User: What catches my eye on this target is an acidic residue on a helix, an aspartate that pairs with a lysine of the nanobody. The target is a putative translationally-controlled tumor protein from Oxymonadida, perhaps only one domain of it.
Target sequence: MRIYKDIFTNDEMCSDAFPLKLISSVVMEIEAKMIKEGVGDIDIGANPSSEEAEDAIQDDVVMVNNVISVFHLQETPFDKKSFMTYIKAYMKRIKEYLEKNKPERVAGFMADIQDFVKDILKRFDDFQFFTGEQMDPEAGIAIMFYKEDGITPYFYFFRDGLKEEKY
Starting nanobody, the current lead: QVQLVESGGGLVQAGGSLRLSCAASGFGGSILSMHWYRQAPGKEREWVAAIRVKNGKIHYADSVKGRFTISRDNAKNTVYLQMNSLKPEDTAVYYCNVLQKISQNLYRDYWGQGTQVTVSA

This is the structural model for those sequences.
């Protein structure tokens, strides 16, 4: 199992225990799901599987996004303007990191990151944004969206903003 | 008190049409999405269609694309499923489902009682 940590904060952001796809040289995609949780003490995440339970009496059951829950991701609001401010600073920070630590990645990052940012801006209303647990406003983020089934949450991560640790 | 009330089910011949409605009331928080599911006898419940409240994006299961249309009346918190070109395999109980955000990573879904749709050959 590989854990992917933010290169700046060391926050655990995601892992390959979840379905993981590289959709480009700069973007990792993680598939999440909404899971059921019971009240506070024994978190089995399971209710009676029968959806035919009587509607008059329902357990007080809630759902969580499993990736948000496992990695303690923290929702952060953006509009287009604040995102552009953030992403310009973040891309510069990543480039500087790569120049010092992974110079062979600089060209690939710079070549591909602009198209990804352009896509985010074009479909901006599709996305919700999250920081890692420390809520560092200058570090990497997770970008949540839904695909054609409308139910399954997905996350984009900036690949060059993560470092992997094997366990 | 949250309520979801489906209506519009019935018996129809193959090739026919029905329009389902789901009236949602009693929600104190943010509705994120509204969905239709169905369950045929002896089968597991399957997802049919969804609409996202924030951005209006619509999604369909492959089995119904081009035949079914989901829509929402924002003023009345009502979601519709227009079902055209109905087939016998569309026979099922159709359920309305609403996903509500309670807090940052805390959600709750709600289910209606269902409405029967029967498509005769």
């Amino acid at each position: 199992m590989r854990i992917y940590k933010d290169i700046f904060t060391n926050d655990e952001m995601c892992s390959d225990a979840f379905p993981l796809k590289l959709i480009s040289s700069v973007v990792m995609e993680i598939e999440a799901k909404m899971i059921k949780e019971g009240v506070g003490d024994i978190d089995i995440g399971a209710n009676p599987s029968s959806e035919e339970a009587e509607d008059a009496i329902q357990d007080d059951v809630v759902m969580v996004n499993n990736v948000i829950s496992v990695f303690h991701l923290q929702e952060t609001p953006f509009d287009k303007k604040s995102f552009m401010t953030y992403i310009k600073a973040y891309m510069k920070r990543i480039k500087e990191y790569l120049e010092k630590n992974k110079p062979e990645r600089v060209a690939g990052f710079m070549a591909d990151i602009q198209d990804f940012v352009k896509d985010i801006l074009k479909r901006f209303d599709d996305f919700q944004f999250f920081t890692g647990e420390q809520m560092d406003p200058e570090a990497g983020i997770a970008i949540m969206f839904y695909k054609e089934d409308g139910i399954t949450p997905y996350f984009y991560f900036f690949r060059d903003g993560l470092k992997e640790e094997k366990y | 008190q949250v309520q979801l009330v489906e209506s519009g089910g019935g018996l129809v011949q193959a090739g026919g049409s029905l329009r389902l409605s789901c009236a949602a009331s009693g929600f104190g928080g943010s509705i994120l999405s509204m969905h239709w599911y169905r369950q045929a006898p002896g089968k597991e419940r399957e997802w049919v269609a969804a609409i996202r409240v924030k951005n209006g994006k619509i999604h369909y299961a492959d089995s119904v694309k081009g035949r079914f249309t989901i829509s929402r009346d924002n003023a009345k918190n009502t979601v519709y499923l227009q079902m055209n070109s109905l087939k016998p395999e569309d026979t099922a109980v159709y359920y309305c489902n609403v996903l509500q955000k309670i807090s940052q990573n805390l959600y709750r879904d709600y289910w209606g009682q269902g409405t029967q749709v029967t498509v005769s050959a």
Numbering is sequential along each chain. How does the rest of the site look?

Reply: That aspartate is D126, and nanobody K57 forms a salt bridge with it. Nearby in CDR2, R52 and H59 reach the target loop around Y146 to G150, as does framework W47. CDR3 runs along the target strand V61 to N65, with Y107 on M34 and M63 and K101 salt-bridged to E75. The structures are computed, and so is each effect on binding, judged from how a structure prediction model scores the interface; nothing here is measured.

User: Start with mutant R52Y/N55W/R108L. R52 packs against target Y146 and H-bonds to the backbone of G150, N55 H-bonds to D126, and R108 lies near V61 and V62. Is it likely to be harmful to binding?

Reply: Yes, likely very harmful, by prediction. The model no longer settles on a trustworthy interface, so there are no new contacts to read. One possible reason is that bulky, mostly nonpolar W55 suits the acidic D126 poorly. The current lead stays.

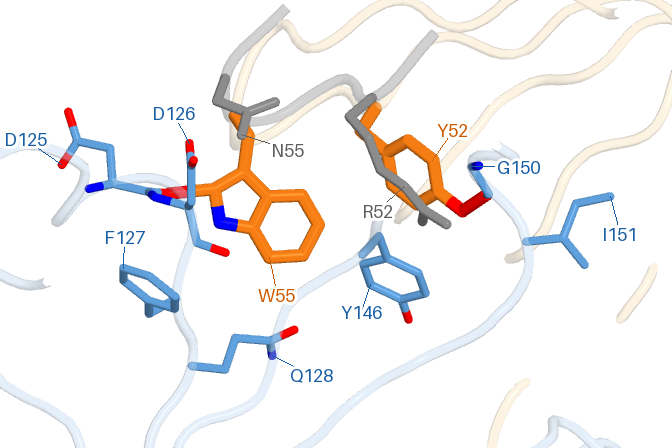
N55W and R52Y near target residues D126, Y146 and G150, with the old side chains gray, the new ones orange and the target's residues blue. Only one of the repeated predictions is pictured each time, with dashes for its possible hydrogen bonds; the discussion ignores those that don't recur across predictions.

User: Assess whether N55A/L106I/Y107D/R108Y damages binding. N55 holds D126, L106 packs against V62, Y107 sits on M34 and M63 and pairs with M63 backbone to backbone, and R108 is close to V61 and V62.

Reply: It does; predicted binding suffers badly, and the mutant is dropped. Again no reliable placement emerges. Y107D probably contributes, since it puts a charge where an aromatic ring lay on two methionines, but four mutations together can't be separated.

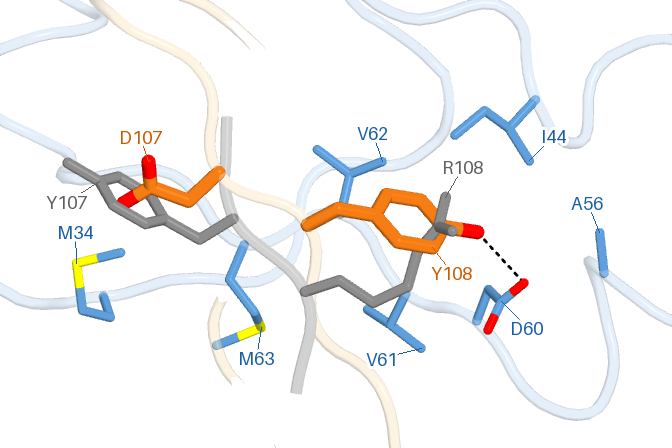
Y107D and R108Y beside target residues M34, V61, V62 and M63.

User: Would L99F/K101L/Y107G/R108S be a stronger or a weaker candidate? L99 only grazes M63, K101 has its salt bridge with E75, and Y107 and R108 are as before.

Reply: Much weaker, the model predicts, so the lead is unchanged. The interface can't be placed with confidence. K101L removes the charge that answers E75, and Y107G removes the whole ring over M34 and M63; either loss could matter.

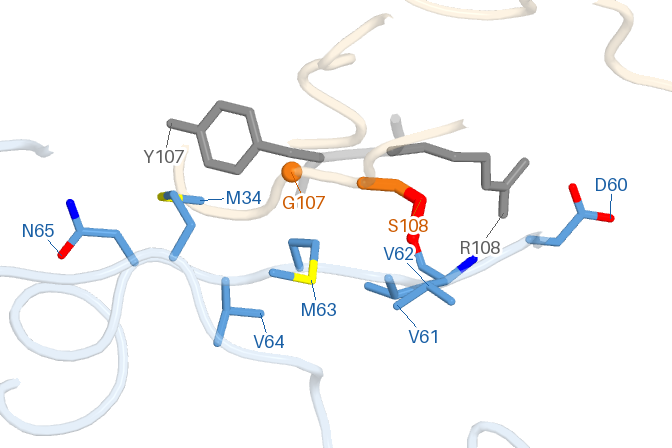
Y107G and R108S along the target strand, near M34, V61, V62 and M63.

User: Next, R52M/N105G/L106I/R108I. Here N105 packs against V64, N65 and I68 and H-bonds to the backbone of N65. R52 touches Y146 and G150, L106 touches V62, and R108 is near V61 and V62. Is this likely to be harmful?

Reply: Yes, likely harmful, though the predicted drop is less severe than the earlier ones. The lead is kept. The binder shifts on the target: M52 still packs against Y146 but loses the H-bond to G150, I106 moves to I42, and G105 pairs with N65 through its own backbone. Methionine can't replace arginine's H-bond, which may be part of the cost.

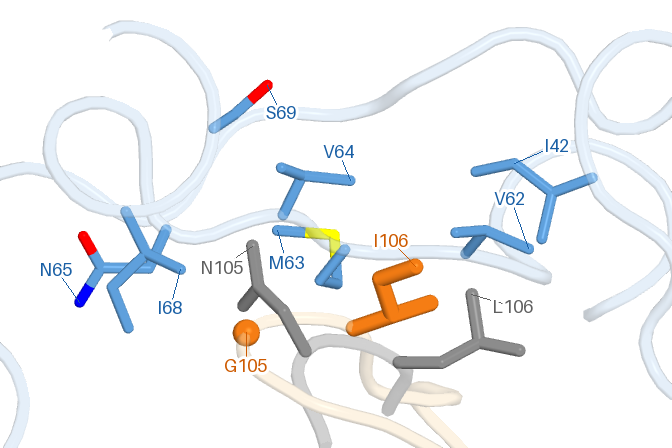
N105G and L106I near target residues I42, V62, V64, N65 and I68.

User: Assess whether N55E/L99V/Y107D damages binding. N55 H-bonds to D126, L99 grazes M63, and Y107 covers M34 and M63.

Reply: It does; a large loss is predicted, and the lead stands. No dependable pose remains. E55 would put a negative charge near D125 and D126, where repulsion is likely, and D107 again swaps a ring for a charge beside methionines.

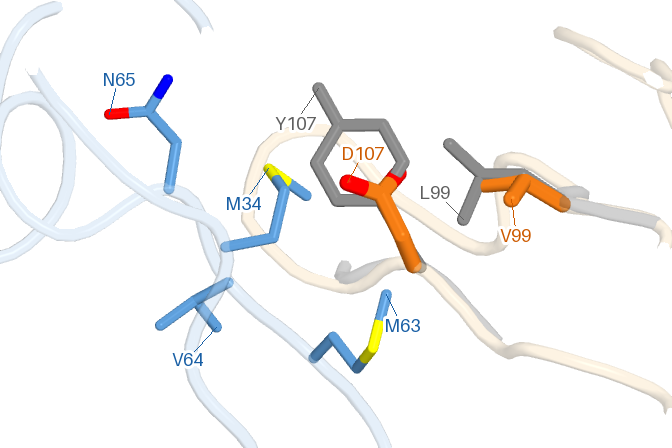
Y107D and L99V, laid onto the earlier design's pose, near target residues M34, M63, V64 and N65.

User: Would K57H/H59Y/K101Y be stronger or weaker? K57 is bridged to D126, though close to the like-charged R123. H59 H-bonds to the backbone of K147 and E148 and packs against E148 to G150. K101 is bridged to E75.

Reply: Weaker, by a plain margin in the prediction, so it isn't carried forward. H57 and Y101 come near D126 and E75 without a salt bridge, while Y59 packs against K147 to G150 but loses the H-bonds. Giving up two lysines opposite two acids is the likeliest cost.

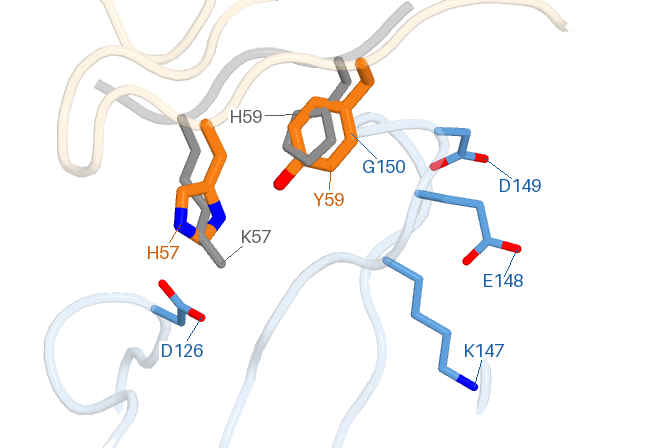
H59Y and K57H near target residues D126, K147, E148, D149 and G150.

User: Then K54Y/Q104E/N105L. K54 lies near D125 and F127, Q104 packs against Q74 and E75, and N105 holds the backbone of N65. Harmful to binding?

Reply: Yes, likely very harmful as modelled, and the lead remains. The prediction offers no interface worth reading. E104 would face the target's E75, like charge against like, and L105 has no polar side chain to H-bond with N65. Either could contribute.

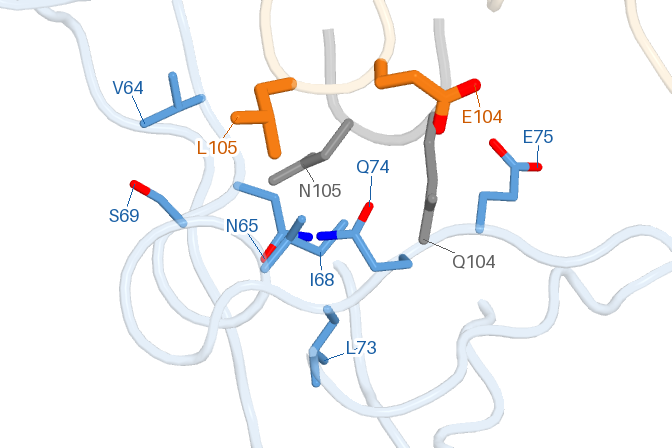
N105L and Q104E near target residues N65, I68, Q74 and E75.

User: Assess whether R52V/K57R/Y107A damages binding. R52 serves Y146 and G150, K57 serves D126, and Y107 serves M34 and M63.

Reply: It does; predicted binding falls steeply, and the mutant is set aside. The contacts dissolve into uncertainty. K57R keeps the positive charge, so suspicion falls more on V52, which can't make arginine's H-bond, and on A107, which lacks the ring.

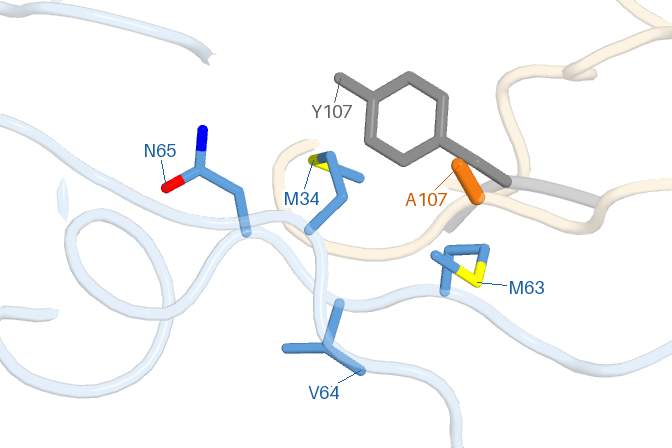
Y107A near target residues M34, M63, V64 and N65.

User: Now K57R/K101Q/Q104N/N105G. K57 and K101 have their salt bridges with D126 and E75, Q104 packs against Q74 and E75, and N105 packs against V64, N65 and I68 and H-bonds to N65. Stronger or weaker?

Reply: Stronger, it seems; the model ranks it clearly better, and it becomes the current lead. R57 keeps the salt bridge with D126, Q101 H-bonds to E75, N104 H-bonds to the backbone of L73 and E75, and G105 pairs with N65 backbone to backbone. The new H-bonds at 104 may help, but the four mutations share the credit.

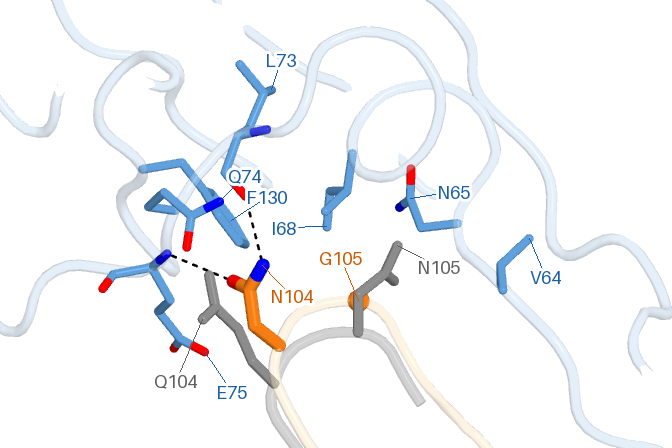
N105G and Q104N near target residues N65, L73, Q74 and E75.

User: From that lead, take N55S alone. N55 now packs against D125 and H-bonds to its backbone, and also H-bonds to D126. Is the swap likely to be harmful?

Reply: No, likely beneficial: the prediction is plainly better, and N55S joins the lead. S55 packs against both aspartates and keeps the H-bond to D126, while Q101 gains one to Q128. A smaller polar side chain may simply fit better here. Since the mutation is alone, the gain belongs to it.

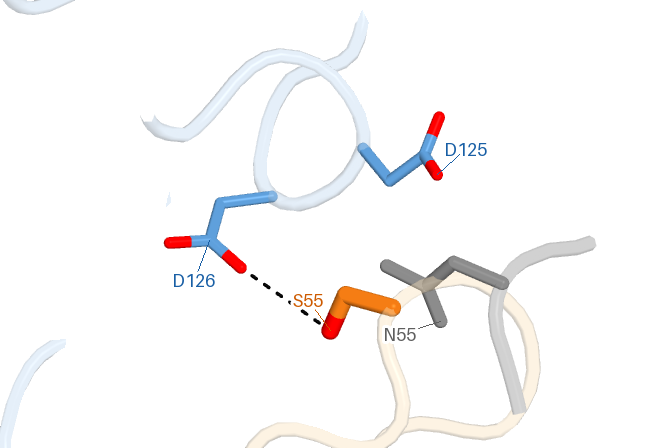
N55S beside target residues D125 and D126.

User: Assess whether L32N/S103G/D109T damages binding. L32 in CDR1 is only near Q128, S103 has no steady contact, and D109 packs against M63.

Reply: It doesn't; predicted binding improves clearly, and this is the new lead. T109 pairs with V61 backbone to backbone, and R108 now packs against D60, although S55 loses its contacts with D126. Removing an acid near the target's own acidic D60 may help, but the three mutations aren't separated.

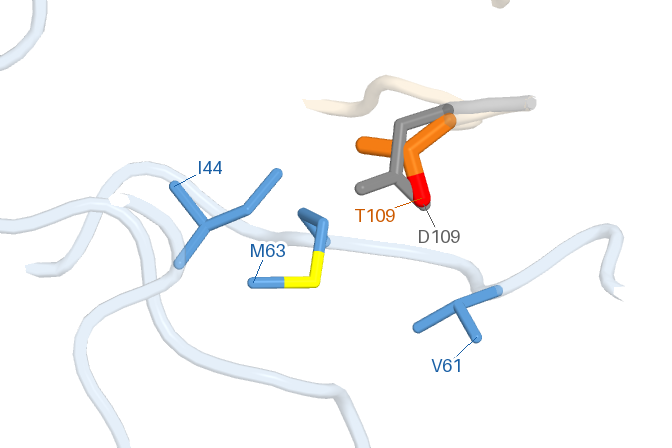
D109T near target residues I44, V61 and M63, with the old binder laid onto the new pose.

User: What about A50D/K54R/G105M/Y110A? A50 is near G150, K54 near D125 and F127, and Y110 near D59 and D60, while G105 pairs with the backbone of N65. Stronger or weaker?

Reply: Much weaker, by the model's estimate, so the lead holds. It finds no stable way to dock the mutant. M105 puts a bulky side chain where glycine had none, and D50 brings an acid towards a loop containing D149; both are plausible problems, neither proven.

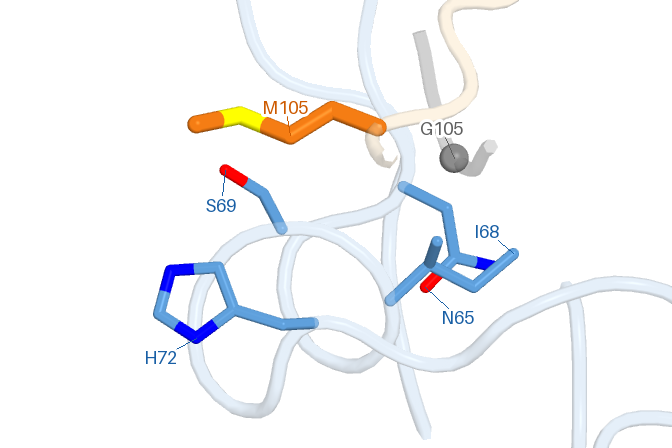
G105M near target residues N65, I68, S69 and H72.

User: R108I by itself, then. R108 packs against D60. Is losing its charge likely to be harmful?

Reply: No, likely neutral: the predicted ranking is about the same, and the lead keeps R108. I108 still packs against D60, S55 regains its H-bond to D126, and R57 keeps its salt bridge but packs less against D126. R108 made no salt bridge in the model, which may be why its charge is dispensable.

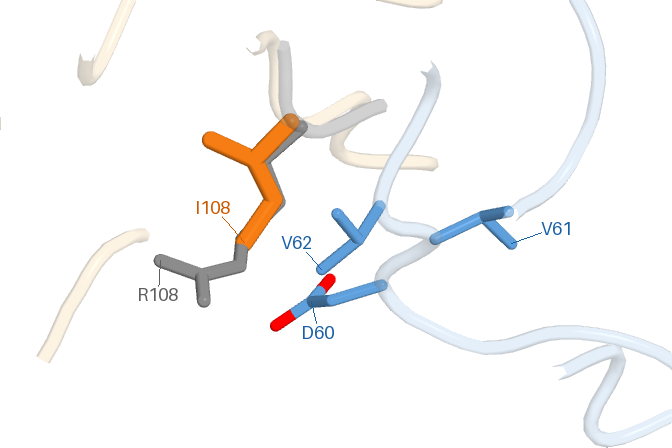
R108I near target residues D60, V61 and V62.

User: Assess whether A50S/L99Y/N104Y/Y107N damages binding. A50 is near G150, L99 has no steady contact, N104 H-bonds to the backbone of L73 and E75, and Y107 packs against M34 and pairs with M63.

Reply: It does, severely, in the prediction, and the lead is untouched. The binding mode is lost. Y104 is far bulkier than asparagine, and N107 gives up the ring on M34; the data can't say which matters more.

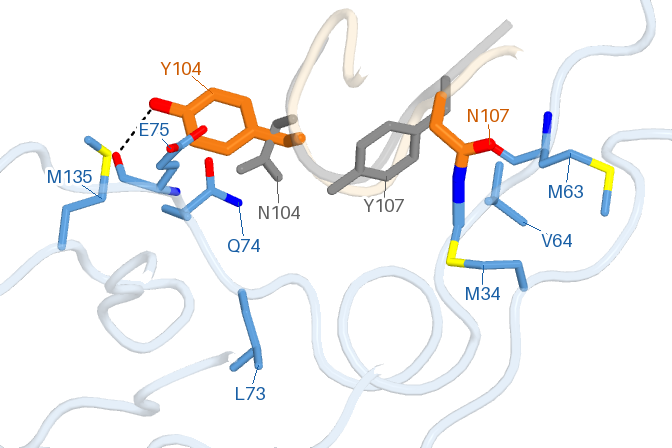
Y107N and N104Y near target residues M34, M63, L73 and E75.

User: Would R52P/K54R/T109N/Y110D be stronger or weaker? R52 holds Y146 and G150, K54 is near D125 and F127, T109 pairs with V61, and Y110 is near D59 and D60.

Reply: Much weaker, it is predicted, and it is rejected, even though this time the contacts can be read. R54 gains a salt bridge with E75 and N109 keeps the pairing with V61, but P52 and D110 have no steady contact. Losing arginine's H-bond, and placing an acid near two aspartates, probably outweigh the gains.

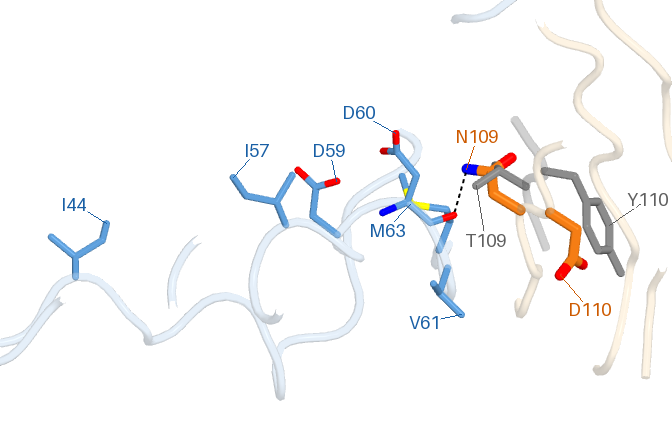
T109N and Y110D near target residues D59, D60, V61 and M63.

User: A single mutation again: N104H. N104 H-bonds to the backbone of L73 and E75. Harmful?

Reply: Yes, likely very harmful in the model's view, so N104 stays. H104 packs against E75 but makes neither backbone H-bond. The larger ring probably can't replace the compact amide, and with nothing else mutated, the loss traces to this position.

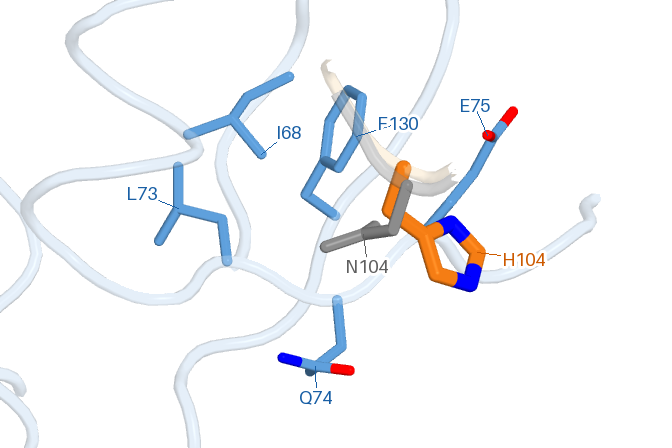
N104H near target residues L73, Q74 and E75.

User: And K54R/R57L/R108L/Y110P? K54 is near D125 and F127, R57 has the salt bridge with D126, R108 packs against D60, and Y110 is near D59 and D60. Does it damage binding?

Reply: It does; a large predicted loss, and the lead is retained. No credible interface survives. L57 can't form the salt bridge with D126, a likely contributor, though the other three mutations cloud the picture.

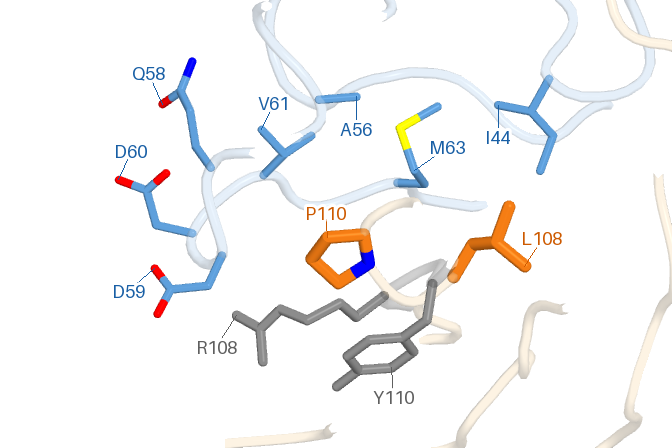
R108L and Y110P near target residues D59, D60, V61 and M63.

User: So which design comes out on top, and what does this target want?

Reply: The best is the lead set by L32N/S103G/D109T, which also carries K57R/K101Q/Q104N/N105G and N55S. It is predicted to be far better than the start, with a confident modelled interface.
Final nanobody: QVQLVESGGGLVQAGGSLRLSCAASGFGGSINSMHWYRQAPGKEREWVAAIRVKSGRIHYADSVKGRFTISRDNAKNTVYLQMNSLKPEDTAVYYCNVLQQIGNGLYRTYWGQGTQVTVSA

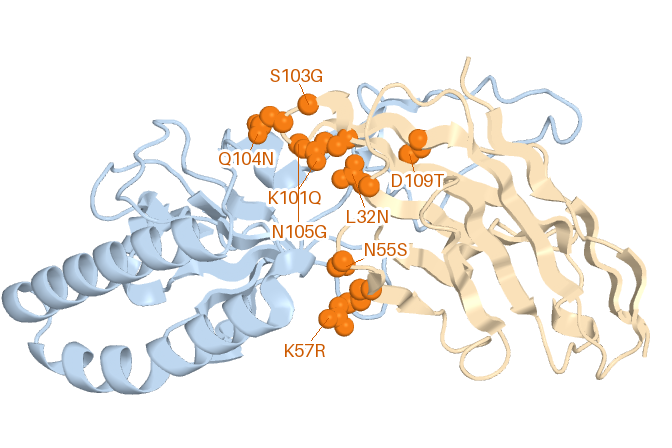
The whole final complex, target pale blue and nanobody pale orange, with the side chains that differ from the start as orange spheres.

User: Position by position, then?

Reply: In CDR2, the predictions favor a positive charge at 57 for target D126, and a small polar residue at 55 beside D125 and D126; serine over asparagine is a clean, single-mutation result. Keep R52 for Y146 and G150, and H59 for the loop at K147 to G150, though their replacements were only tried in company.

In CDR3, N104 is the firmest lesson, since histidine alone costs so much. Q101 suits E75 and Q128. At 105, glycine pairs with N65 through its backbone and sits in the best design, but it also appears in a losing mutant, so it isn't sufficient alone. Keep Y107 on M34 and M63: aspartate, glycine, alanine and asparagine all appear only in mutants that fare far worse, never singly. L106 covers V62, T109 pairs with V61 through its backbone, and 108 tolerates arginine or isoleucine against D60.

What to avoid is mainly added acid facing D125, D126, E75 or D59 and D60, and bulk at 104 or 105. These are patterns in predictions, and whether any of these nanobodies really binds remains unknown.